User: The target is the bacterial flagellar biosynthesis repressor FlbT: MPLKVRLKPSEKIVINGAVVTAGDSGATLVLHNKAALLRAKDIMQESDANTPAKRIYFMIMLMYLDPESKQDYMDRYMEFMMDMMSAVQLPPIKKSLSLIHLDVANGDLYRALKTCRAVMKLESELLEYEQTDVETKETAS

The starting antibody Fv, numbered sequentially along each chain, is: VH: QVQLVQSGAEVKKPGSSVKVSCKASGGPSIYSLFIWVRQAPGQGLEWMGRILEVKGSTNYAQKFQGRVTITADKSTTTAYMELSSLRSEDTAVYYCARLVLLPRGRISEDWGQGTLVTVSS VL: DIQMTQSPSTLSASVGDRVTITCRASQSVSNYLAWYQQKPGKAPKLLIYKASNLQSGVPSRFSGSGSGTEFTLTISSLQPDDFATYYCQQNYKGTRTFGQGTKLEIK

Expert: All structures and outcomes here are computed predictions, untested by experiment.

User: What does heavy I107M do in the first round?

Expert: Heavy I107, in CDR-H3, rests against target Y129. The mutant ranks about the same, so the starting design remains the template, the best design so far. Methionine keeps that contact, and light G94 gains a backbone hydrogen bond with target Y129. Either hydrophobic side chain seems adequate beside this ring.

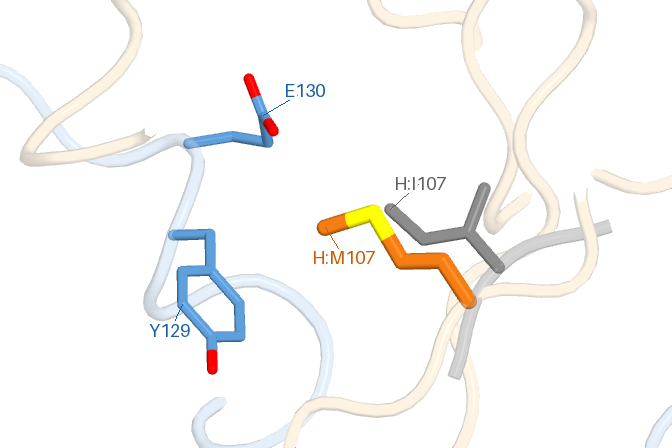
Heavy I107M near target Y129 and E130, with the old side chain gray, the new one orange and target residues blue. In every panel, a dashed line is a polar contact in that particular model; the description keeps to bonds found in a majority of the models.

User: What about heavy S29G?

Expert: Heavy S29, in CDR-H1, only grazes target A87 and Q89. Predicted binding is essentially unchanged, and the template stays. Glycine brushes the same residues, suggesting that the serine hydroxyl contributes little.

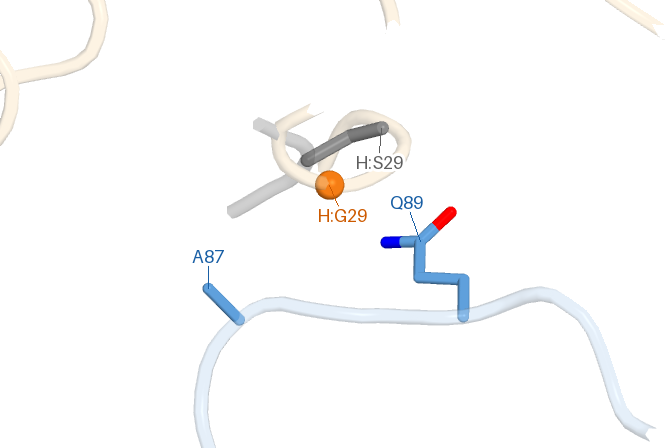
Heavy S29G beside target A87 and Q89.

User: How do heavy P103Y and light R96L fare together?

Expert: Heavy P103, in CDR-H3, lies against target L126, while light R96, in CDR-L3, forms a salt bridge with target E130. The pair is a large predicted loss and is dropped. The antibody cannot be placed reliably, so its new contacts are unknown. Leucine cannot pair with the glutamate's charge, and tyrosine may crowd the target helix, but this round cannot separate those effects.

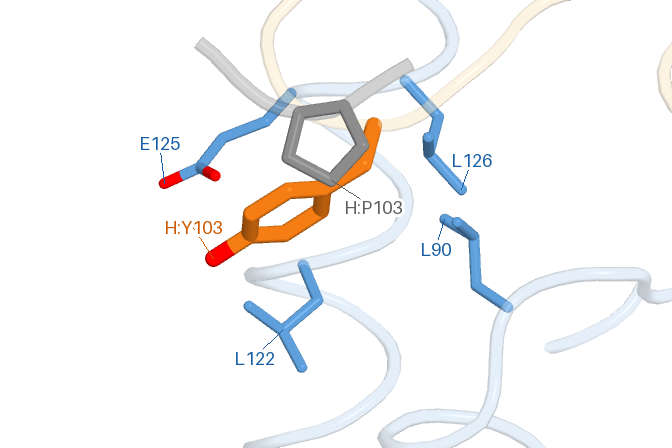
Heavy P103Y with target L90, L122, E125 and L126.

User: And heavy L52I?

Expert: Heavy L52, in CDR-H2, packs against target E130. This variant ranks far worse, so leucine stays. Isoleucine still touches target E130, and the contacts do not explain the drop. Branching closer to the backbone may fit this site poorly.

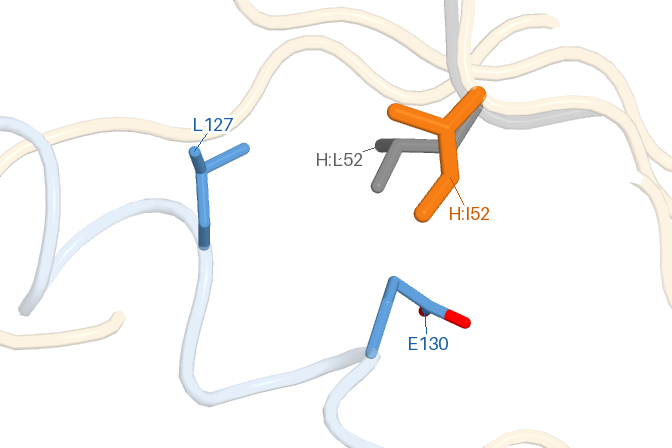
Heavy L52I next to target L127 and E130.

User: What happens with heavy V54A plus heavy K55Q?

Expert: Both are in CDR-H2. Heavy V54 sits against target P52 and L127, while heavy K55 skims target N50, T51, E135 and E138. The combination is computed to be favorable and becomes the template.

Alanine keeps the contact with target P52 but loses L127, and glutamine also settles against P52. Elsewhere, the backbones of heavy G105 and light G94 hydrogen bond to target Y129, light Y32 reaches target E128, and heavy L33 leaves target E130. A smaller side chain with an uncharged neighbor may seat the loop better, though neither mutation can be credited alone.

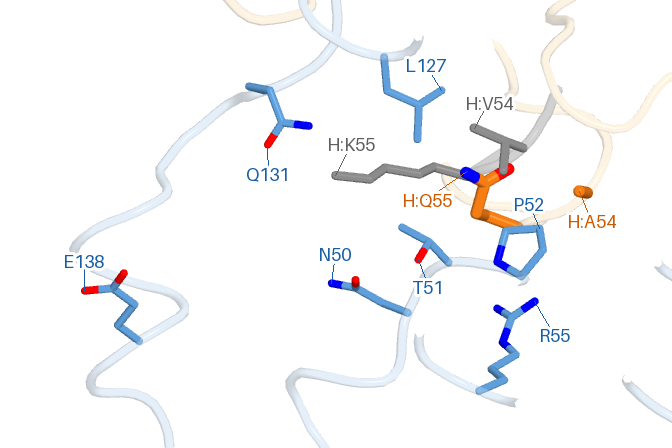
Heavy V54A and K55Q among target N50, T51, P52, L127 and Q131.

User: What about heavy Y31Q with light N91P?

Expert: Heavy Y31, in CDR-H1, hydrogen bonds to target E123 and nestles against it and I93, L126 and L127. Light N91, in CDR-L3, contacts target Y129. The result is a much poorer predicted binder, and the template stands. No dependable pose emerges. Glutamine lacks the ring that covers those hydrophobic residues, and proline may distort CDR-L3, so either or both could be responsible.

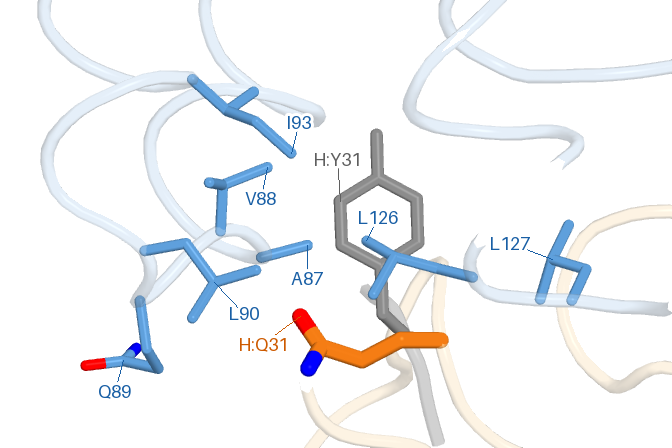
Heavy Y31Q with target residues including I93, L126 and L127.

User: How does heavy P28F do?

Expert: Heavy P28, in CDR-H1, rests on target A87, and its backbone hydrogen bonds to target Q89. The mutation brings a predicted gain and joins the template. Phenylalanine preserves both interactions. Heavy L33 regains target E130, while heavy I30 loses target M84, and the bonds from heavy G105 and light G94 to target Y129 disappear. The ring may cover target A87 more fully, or removing proline may relax the loop; the contacts do not settle it.

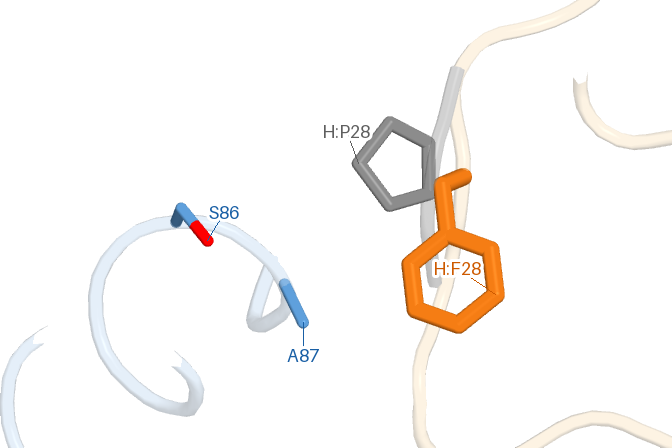
Heavy P28F beside target S86 and A87.

User: And heavy P103L?

Expert: In this template, heavy P103 contacts target L90 and L126. The ranking hardly moves, so proline is retained. Leucine keeps target L126 and trades L90 for P92. Heavy Q55 gains a hydrogen bond to target Q131, but heavy Y31 and L101 lose target L127. Another aliphatic side chain appears tolerable on this nonpolar patch.

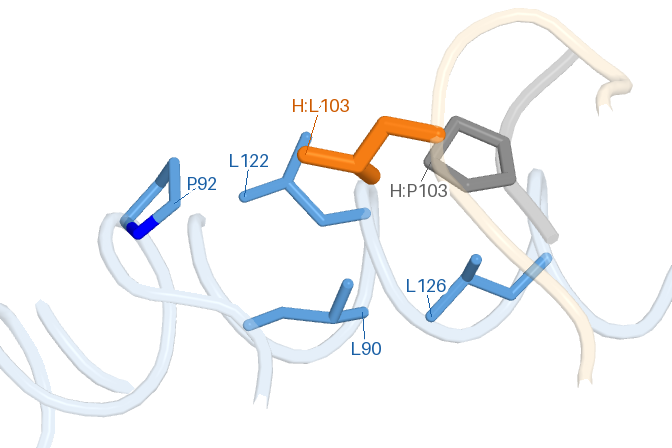
Heavy P103L with target L90, P92, L122 and L126.

User: What comes of heavy L99H with light Y49L?

Expert: Heavy L99, in CDR-H3, scarcely reaches target Y129, whereas light Y49, a framework residue, packs against it. Together the mutations are computed to be neutral, and neither is kept. Histidine makes no consistent target contact, and the new leucine still meets target Y129. That tyrosine gains a hydrogen bond from the light L33 backbone and loses heavy I107, suggesting that its surroundings can rearrange at little cost.

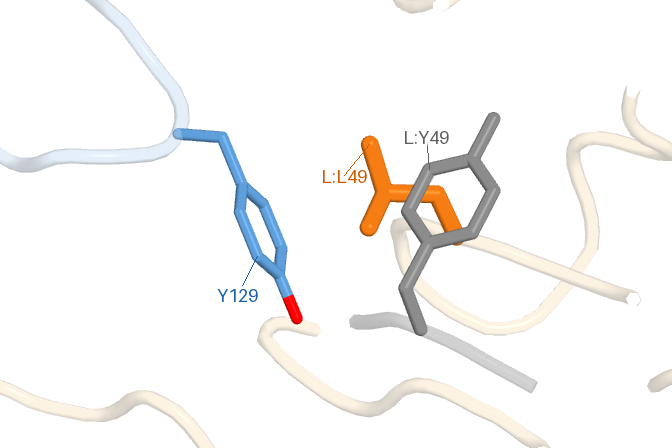
Light Y49L next to target Y129.

User: What does heavy Y31L do?

Expert: Heavy Y31 here hydrogen bonds to target E123 and lies along E123, L126 and L127. The mutation is computed to be strongly unfavorable, so tyrosine stays. The pose is too uncertain to assign contacts. Leucine offers neither a flat ring nor a hydroxyl, which suggests that hydrophobicity alone is insufficient here.

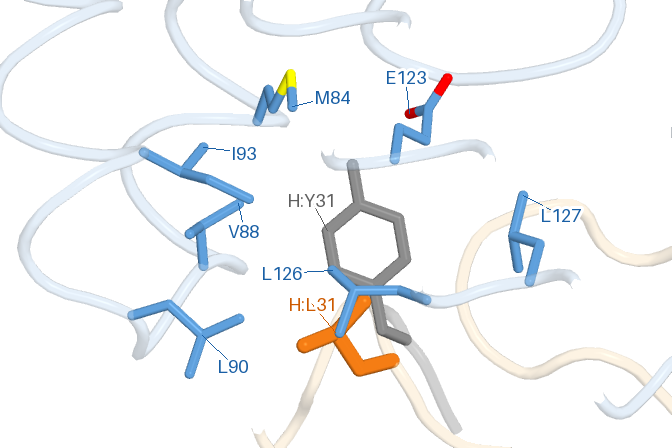
Heavy Y31L, overlaid on the template's pose, with target I93, E123, L126 and L127.

User: How about heavy P103G?

Expert: Heavy P103 leans on target L90 and L126. With glycine the design ranks worse, and the template is unchanged. Only a faint contact with target L126 remains at this position, and losses elsewhere include heavy I107 against target Y129. Since leucine is tolerated, the likely cost is missing nonpolar surface, perhaps with a floppier loop.

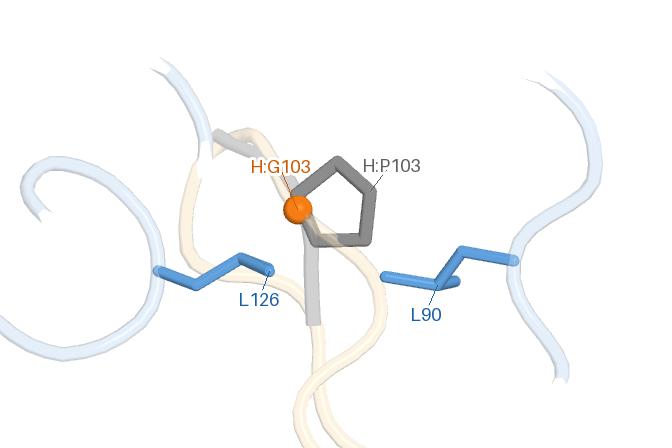
Heavy P103G beside target L90 and L126.

User: And light Y92F?

Expert: Light Y92, in CDR-L3, just brushes target Q131. There is no clear predicted gain or loss, so the template holds. Phenylalanine grazes target Y129 instead, which gains hydrogen bonds from the backbones of heavy G105, light K93 and light G94, while heavy L33 loses target E130. The hydroxyl seems dispensable at this peripheral position.

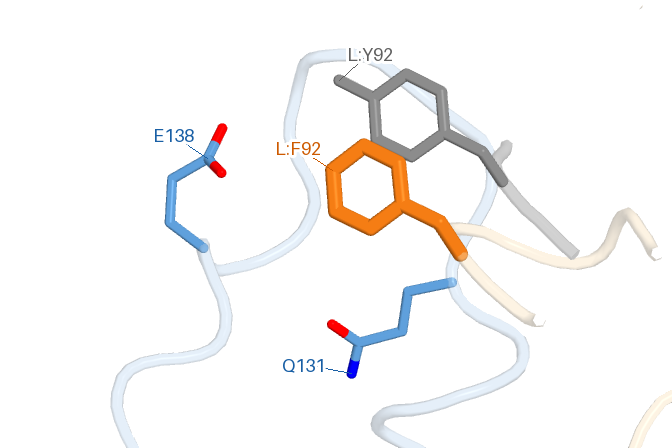
Light Y92F with target Q131 and E138.

User: What happens with heavy L33E and heavy L52V?

Expert: Heavy L33, in CDR-H1, packs against target E130, and heavy L52 now only skirts target L127, E130 and T132. This round gives a large predicted loss, and both mutations are discarded. There is no trustworthy pose to inspect. The new glutamate could repel target E130, while valine shares the early branching of the isoleucine that also fares badly at heavy 52. Their separate effects are unknown.

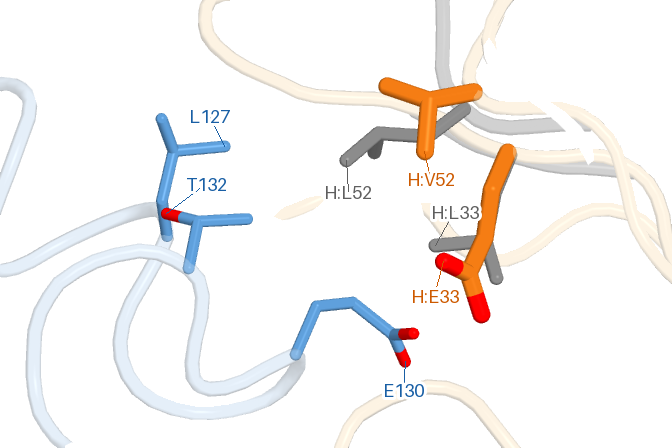
Heavy L33E and L52V, overlaid on the template's pose, with target L127, E130 and T132.

User: What about heavy Y31G?

Expert: Heavy Y31 covers target E123, L126 and L127 and hydrogen bonds to the glutamate. The variant is a far poorer predicted binder and is set aside. Glycine hardly reaches target L122 and L126, and the antibody shifts. Heavy I30 moves onto target M84 and I93, giving up P52 and its backbone bond with A87. Alongside the other replacements, this suggests that the tyrosine anchors the loop.

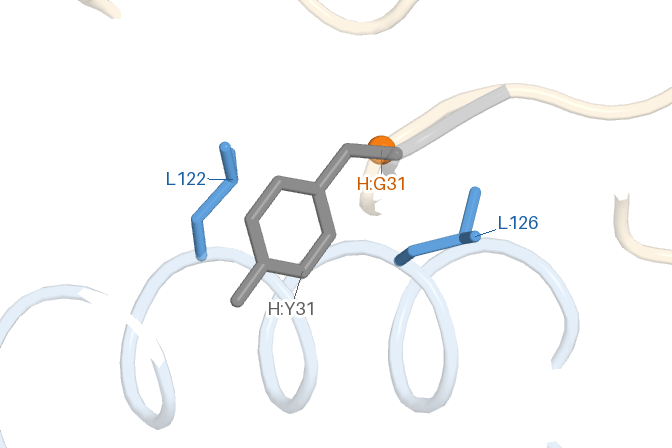
Heavy Y31G, with the template overlaid on the variant's pose, near target L122 and L126.

User: How does heavy S29N fare?

Expert: Heavy S29 still makes only glancing contact with target A87 and Q89. The mutant ranks better and becomes the template. Asparagine packs against target Q89, although heavy Y31 loses target L127, light N91 loses target Y129, and light K50 loses a salt bridge with target E128. The longer polar side chain probably reaches a loop surface that serine and glycine only approach.

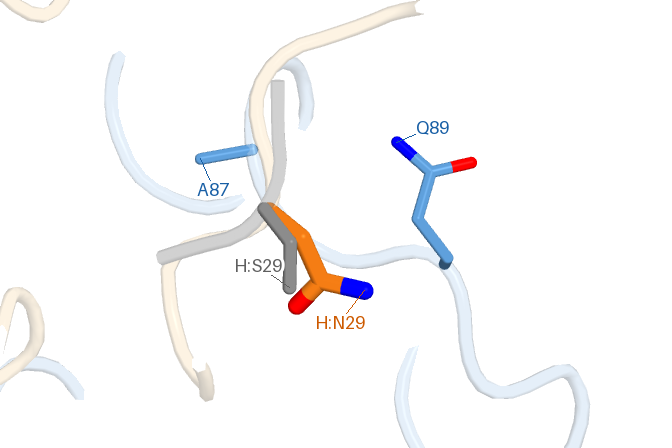
Heavy S29N beside target A87 and Q89.

User: Which design is best overall, and what does this target want from a binder?

Expert: The best carries heavy P28F, S29N, V54A and K55Q. It ranks far better than the start, with a confidently predicted interface. Its sequence is: VH: QVQLVQSGAEVKKPGSSVKVSCKASGGFNIYSLFIWVRQAPGQGLEWMGRILEAQGSTNYAQKFQGRVTITADKSTTTAYMELSSLRSEDTAVYYCARLVLLPRGRISEDWGQGTLVTVSS VL: DIQMTQSPSTLSASVGDRVTITCRASQSVSNYLAWYQQKPGKAPKLLIYKASNLQSGVPSRFSGSGSGTEFTLTISSLQPDDFATYYCQQNYKGTRTFGQGTKLEIK

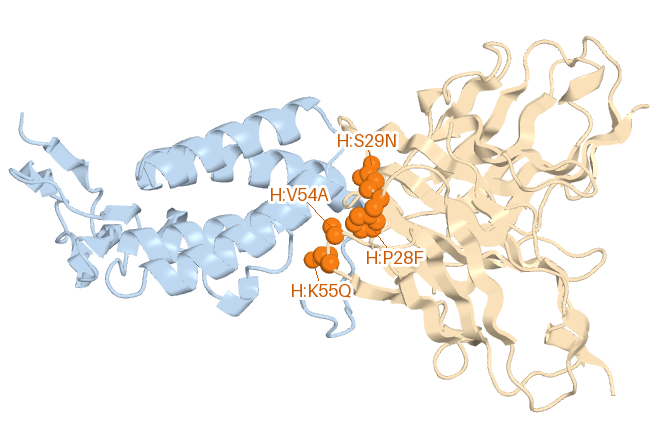
The whole final complex, with the target pale blue, the binder pale orange and side chains that differ from the start as orange spheres.

The predictions favor tyrosine at heavy 31, hydrogen bonding to target E123 amid the hydrophobic M84, I93 and L126. Beside it, they favor phenylalanine at heavy 28 and asparagine at heavy 29, which join heavy I30 in holding target A87 to Q89. Heavy 103 suits a moderate nonpolar side chain, proline or leucine, against target L126. In CDR-H2, small A54 and neutral Q55 are favored as a pair near target T51 and P52.

Target E130 is held by salt bridges from heavy R50 and light R96 and flanked by heavy L33 and L52, while light K93 pairs with target D133. Keeping these looks prudent, though only heavy L52 is mutated alone. The side chains around target Y129 appear more forgiving.

The predictions argue against replacing heavy Y31, putting isoleucine at heavy 52 or trimming heavy 103 to glycine. They also disfavor, with evidence only as pairs, heavy P103Y with light R96L and heavy L33E with heavy L52V.